User: The target is a nucleoside deaminase from Actinomycetes.

Target sequence: MTDPARTDEYFLGLASEQARIGWEEGGVPIGAALVHDGEVLAVGRNRRVQMDSAIRHGETDCIERAGRLPAAVYRKSVLYTTLSPCFMCAGTALLYEIPRIVIGENRSFEMSESLLREHVNGQVDVPAGGQVKVPGPC

Starting minibinder: PTKNERLEMIADRVIRTLEERGNFESNRAIERLIREAVQEVEDPTDKERLAYPIYFMKLLARMERARNQ

Computed backbone of the complex, before any changes:
């Protein structure tokens, strides 16, 4: 069997690979993946250094590469990121009603998780303050 | 050593320091260690590259082990 189980660890691994690529490019090693129904729609990485950009975080780069998808696709997607999202990236996820965010680590940086946790348990919850309400177990 | 290798050595030292302290790592203590480590680096871009990824290097090692099995 050559197909690995498609788990959160697998998809975080894809995000981590993007972070490693970014590091080798001389950038900040933060990566992301957008996943829908177990299929990878896009991966992305922080390109602030590479593109001299104020806004190309891993998450926003990933969503830009995913493109102008139907709203229903975003609403059934999971966003994986190697590092806890800033307000900009959390706001983007809320705007598109992405119901779940999976975060690799939150020790180097944390900004938005308490806001996100107000409505959902854990690292991937959608906060009441930014009000995007999604059905789900939390 | 390359610039990346130098930054990786600094990050590895910080991670070892945190591991040796066990669970003494409040986020404030971690932020202080990162701030101190960043002062060893002069280039502002390299300071930014180091400041956010300390625990990420540990995560990468775990994910690579999982992928290679």
């Amino acid at each position: 069997m050559t197909d690995p189980a498609r788990t959160d660890e697998y998809f975080l691994g894809l995000a981590s690979e993007q972070a490693r690529i970014g590091w080798e490019e001389g950038g900040v090693p933060i990566g992301a993946a957008l996943v829908h129904d177990g299929e990878v729609l896009a991966v992305g990485r922080n390109r602030r250094v590479q593109m001299d950009s104020a806004i190309r975080h891993g998450e926003t780069d990933c969503i830009e590469r995913a493109g102008r998808l139907p709203a229903a696709v975003y609403r059934k997607s999971v966003l994986y990121t190697t590092l806890s999202p800033c307000f900009m990236c959390a706001g983007t996820a809320l705007l598109y009603e992405i119901p779940r965010i999976v975060i690799g680590e939150n020790r180097s940086f944390e900004m938005s998780e308490s806001l996100l946790r107000e409505h959902v348990n854990g690292q991937v919850d959608v906060p009441a303050g930014g009000q995007v309400k999604v059905p789900g177990p939390c | 050593p390359t610039k990346n290798e130098r930054l990786e050595m600094i990050a590895d030292r910080v991670i070892r320091t945190l591991e040796e302290r066990g669970n003494f790592e409040s986020n404030r203590a971690i932020e202080r260690l990162i701030r101190e480590a960043v002062q060893e680096v002069e280039d502002p871009t390299d300071k930014e590259r180091l400041a956010y990824p300390i625990y990420f290097m540990k995560l990468l090692a775990r994910m690579e082990r999982a992928r290679n099995q």

Nothing here is measured; every structure and outcome is a prediction.

Is the T45Q/K58R variant going to bind the target worse?

Reply: No, it is predicted to bind better, and becomes the baseline. In helix 3, R58 forms a salt bridge with target E105, which lysine did not, while position 45 loses contact with target V49. The pose shifts, trading hydrogen bonds to target R107 for contacts with target T82, L83 and G104. Arginine's reach may help, though neither change is tested alone.

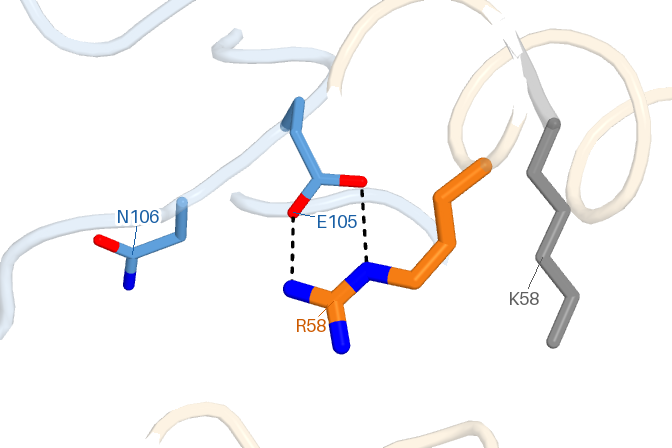
K58R near target E105 and N106, with the old side chain gray, the new one orange and target residues blue. These views use one predicted model apiece and draw its polar contacts as dashes; the text follows the consensus of the predictions, so the two can differ.

User: Would N27Y/F56W be a step backward?

Reply: Yes, predicted binding worsens sharply, with no reliable pose. In the baseline, N27 in helix 2 hydrogen-bonds to target N106's backbone, and F56 nestles against target S16, A19, R20 and P29. Either larger ring might crowd its site.

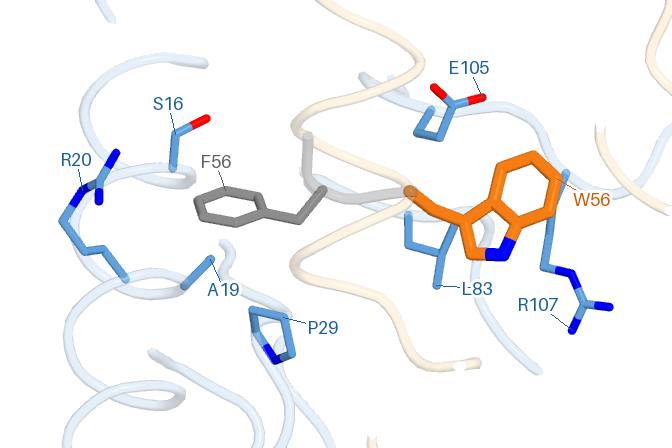
F56W overlaid on the earlier pose, near target S16, A19, R20 and P29.

User: With L7Y/M63Q, would you call the binder stronger or weaker?

Reply: Much weaker in the prediction, which finds no convincing placement. L7 in helix 1 rested on target W23, and M63 on target L12. Added bulk at 7 or polarity at 63 could spoil these hydrophobic contacts.

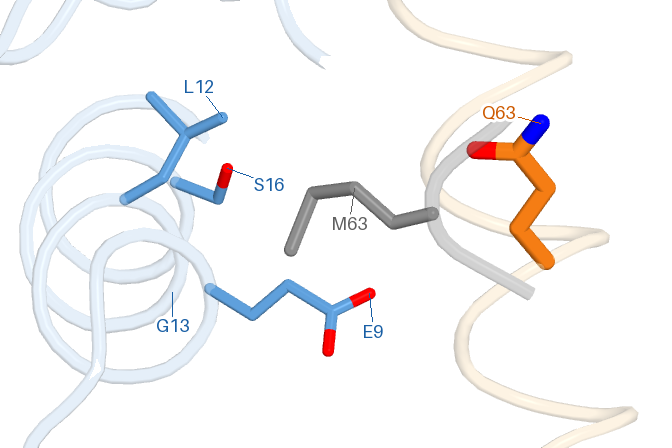
M63Q overlaid on the earlier pose, near target L12 and S16.

User: Categorise Y55W/L59R: affinity-enhancing, affinity-reducing or affinity-neutral.

Reply: Strongly affinity-reducing, as modelled, and the pose becomes uncertain. Y55 lay against target L83, E105 and R107, and L59 against target T82 and G104. A wider ring or a charge replacing leucine may fit poorly there.

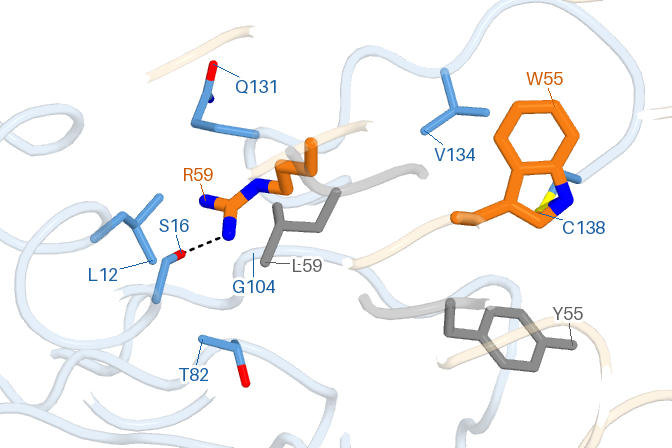
Y55W/L59R, with target residues including T82, G104 and Q131.

User: Suppose L59A/A66Q is introduced. What happens to binding?

Reply: Predicted binding falls steeply, leaving no dependable pose. A66 only grazed target E9, so I suspect alanine is too short to replace L59 against target T82 and G104.

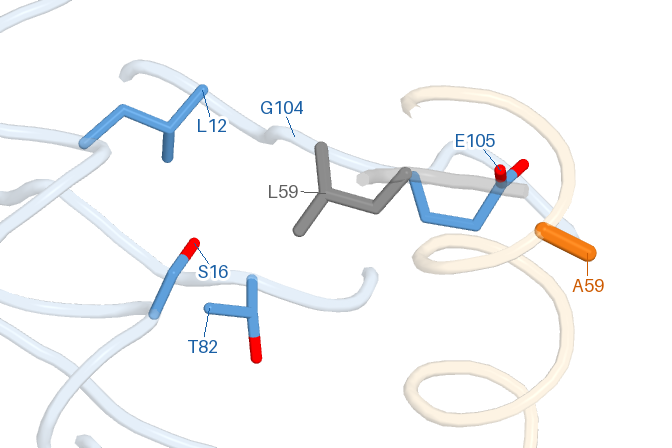
L59A overlaid on the earlier pose, near target T82 and G104.

User: Will R49K/R58M bind worse?

Reply: Yes, worse, by prediction. R49 touched target W23 and hydrogen-bonded to target G27's backbone, while R58 paired with target E105. Neither replacement holds a contact, and the pose moves. Methionine cannot form a salt bridge, and lysine offers fewer hydrogen-bond donors, so both may contribute.

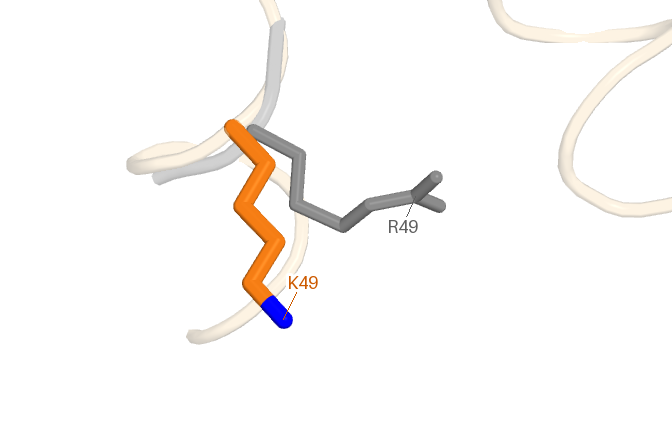
R49K, with the old binder overlaid on the new pose and no target residue close enough to draw.

User: Would N4D/L7I set the binder back?

Reply: No, the prediction is more like standing still, so the baseline stays. Both helix 1 positions let go of target W23, but in the shifted pose binder N27 and E31 engage target R107, which may compensate.

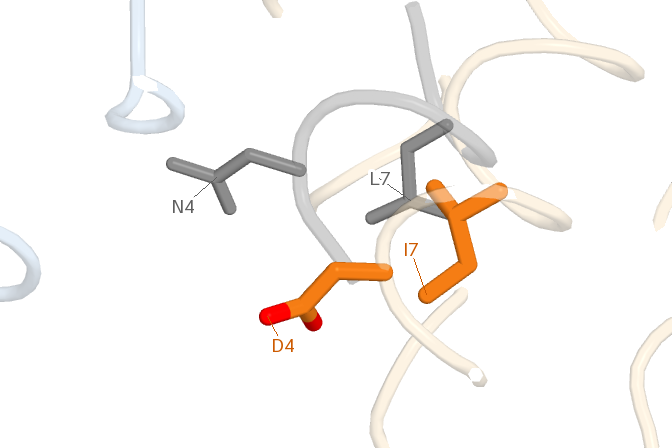
N4D/L7I, with the old binder overlaid on the new pose and no target residue within drawing range.

User: Does L59T/M63S make a stronger or weaker binder?

Reply: A weaker one, computationally. Position 59 loses target T82 and G104, position 63 loses target L12, and the binder repositions. These small polar side chains probably cannot replace the longer hydrophobic ones.

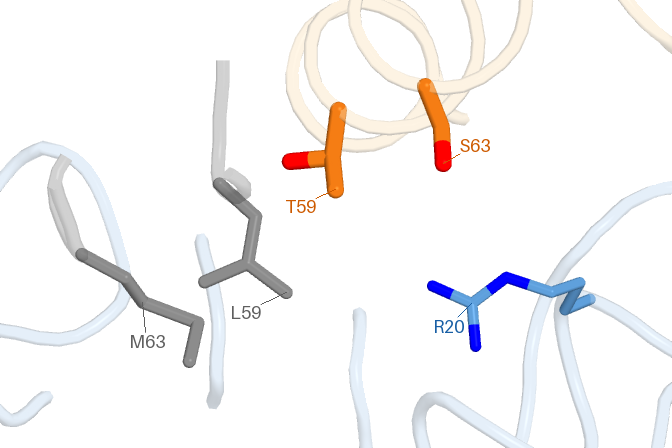
L59T/M63S near target R20, with the old binder overlaid on the new pose.

User: How would you categorise E31D/M63E?

Reply: As heavily affinity-reducing in the model, with no trustworthy pose. E31 in helix 2 only brushed target R107, whereas M63 leaned on target L12. A charge beside that leucine is the likelier problem, consistent with the other polar replacements at 63.

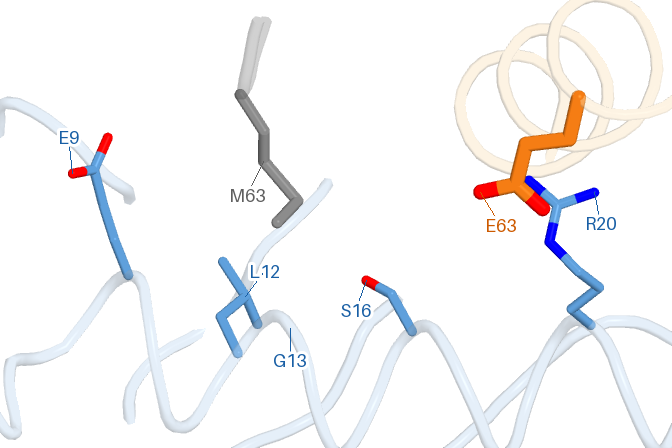
M63E overlaid on the earlier pose, near target E9 and L12.

User: What happens to binding with N23V/P53F?

Reply: Predicted binding increases greatly, making this the new baseline. Binder loop position 23 has no lasting contact either way. P53 touched only target W23, while F53 spans target W23 and P29, whose rings suit an aromatic partner. Binder E48 also gains a salt bridge with target R48, and R49 adds hydrogen bonds to the backbone of target W23 and G26. F53 is the likely driver, though it is not isolated.

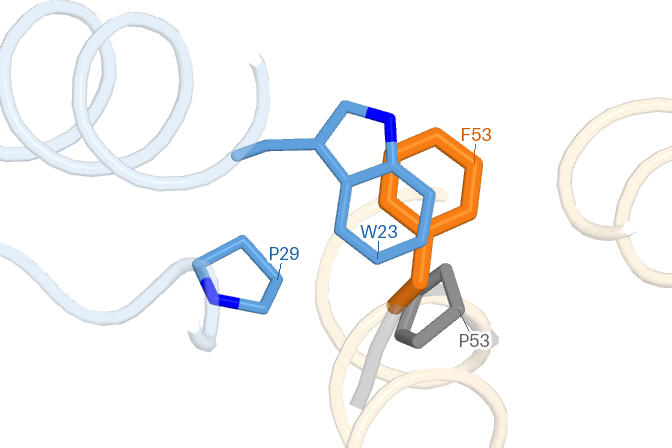
P53F beside target W23 and P29.

User: Is E42S/M57L going to bind worse?

Reply: No, about equally, as predicted. Neither loop position 42 nor helix 3 position 57 holds onto the target, before or after.

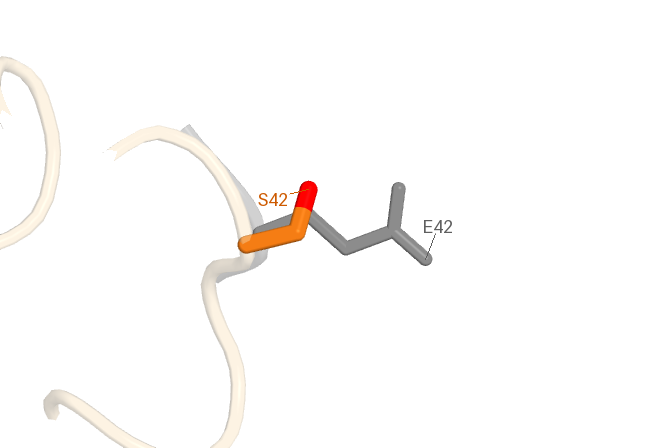
E42S, with no target residue near enough to show.

User: Would D12E/M57L be a step backward?

Reply: No, expected binding holds level. Position 12 in helix 1 keeps its charge and, like 57, still makes no persistent target contact.

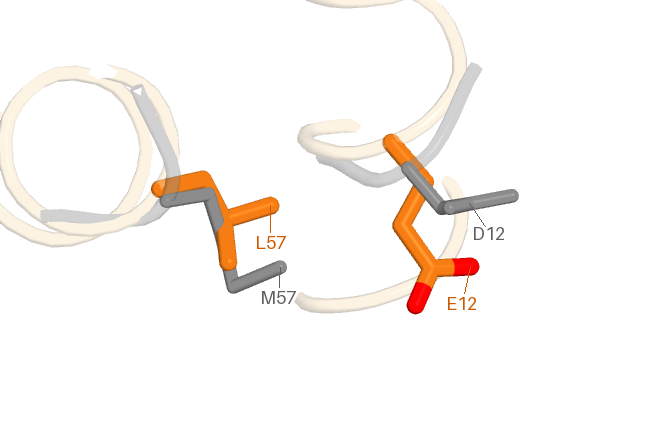
D12E/M57L, with no target residue within drawing range.

User: Is the binder stronger or weaker with N4Y/R49K?

Reply: Far weaker, by prediction. Y4 still touches target W23 but loses asparagine's hydrogen bond to its backbone. R49 bonded to the backbone of target W23, G26 and G27, whereas K49 keeps only the G26 bond. Both K49 variants fare worse, suggesting that this loop suits arginine's branched, multi-donor tip.

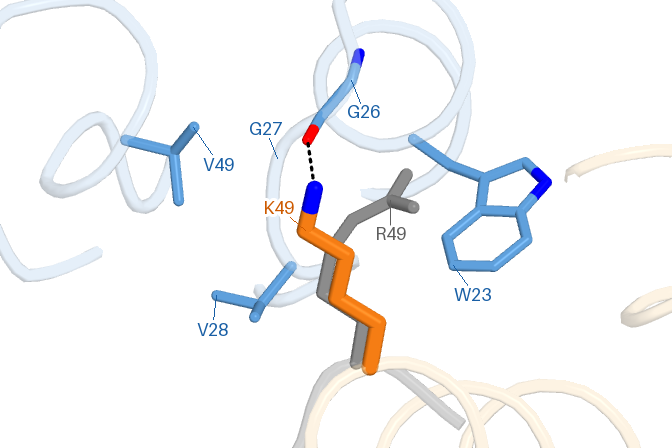
R49K beside target W23, G26 and G27.

User: Which affinity category fits I30M/E42S?

Reply: Affinity-neutral, as computed. Position 30 in helix 2 and loop position 42 form no stable target contacts with either set of side chains.

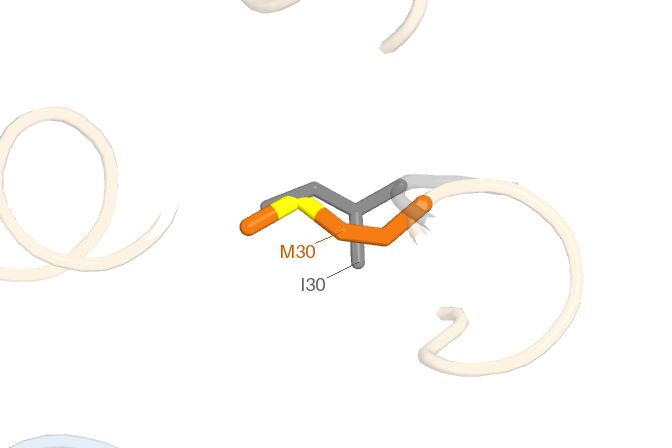
I30M, with no target residue close enough to draw.

User: If E48I/F53Q is introduced, what does binding do?

Reply: It is predicted to decrease. I48 gives up the salt bridge with target R48 and merely skims target V28. Q53 still touches target W23 and P29, but offers less hydrophobic surface than phenylalanine. Either loss could be responsible.

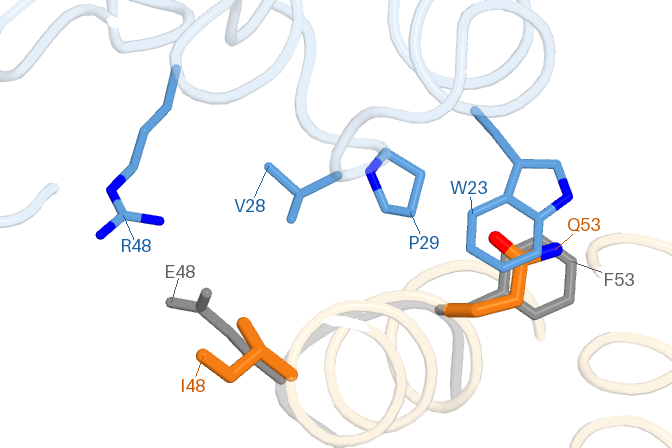
E48I/F53Q near target W23, V28, P29 and R48.

User: Will F53W/R58H bind worse?

Reply: No, about equally in the model, so the baseline stands. W53 retains aromatic contact with target W23 and P29, and H58 hydrogen-bonds to target E105 in place of the salt bridge. Each seems to preserve its position's role.

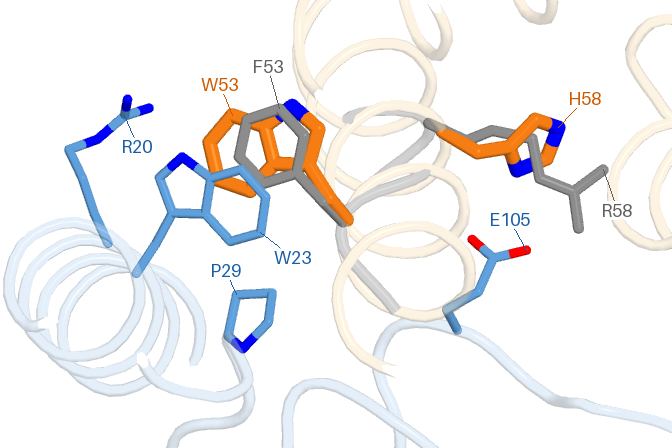
F53W/R58H near target W23, P29 and E105.

User: Would R28E/Y55R be a step backward?

Reply: No, predicted binding stays comparable, and the variant is not adopted. Position 28 in helix 2 has no firm contact either way. R55 loses tyrosine's contact with target L83 but stays against target R107, adding a salt bridge to target E105 and a hydrogen bond to target N106's backbone. The trade appears even.

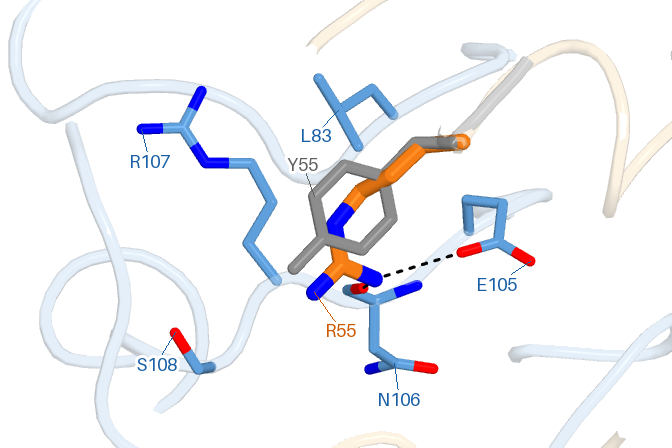
Y55R among target L83, E105, N106 and R107.

User: Which design is best overall?

Reply: The one carrying N23V/T45Q/P53F/K58R, predicted to bind far better than the start, with a confidently modelled interface.

Its sequence: PTKNERLEMIADRVIRTLEERGVFESNRAIERLIREAVQEVEDPQDKERLAYFIYFMRLLARMERARNQ

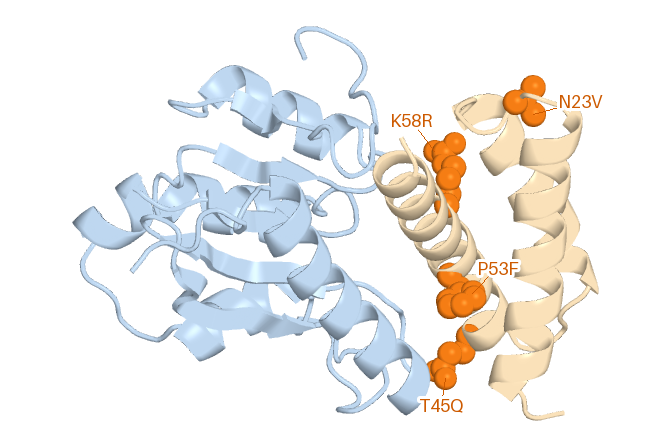
The final complex, with the target pale blue, the binder pale orange and changed side chains as orange spheres.

User: What does this target want from a binder?

Reply: The predictions favor an interface carried by helix 3, although the changes come in pairs, so single-position preferences are inferences. Binder position 53 suits an aromatic ring across target W23 and P29. Binder Y52 covers target V28, P29, I30 and L83, and F56 sits by target S16, A19 and R20. Leucine at 59 fits target T82 and G104, and methionine looks worth keeping at 63.

For polar contacts, they favor arginine at 49 for the backbone of target W23, G26 and G27, glutamate at 48 for target R48, and arginine or histidine at 58 for target E105, which binder R62 also engages. Position 55 accepts tyrosine or arginine. Binder N4, L7 and E8 add contacts with target W23, though a shifted pose can do without them.

The predictions argue against lysine at 49, small or charged residues at 59, and polar ones at 63, and more tentatively against larger rings at 4, 7, 27, 55 and 56. Changes tried at 12, 28, 30, 42 and 57 make little predicted difference.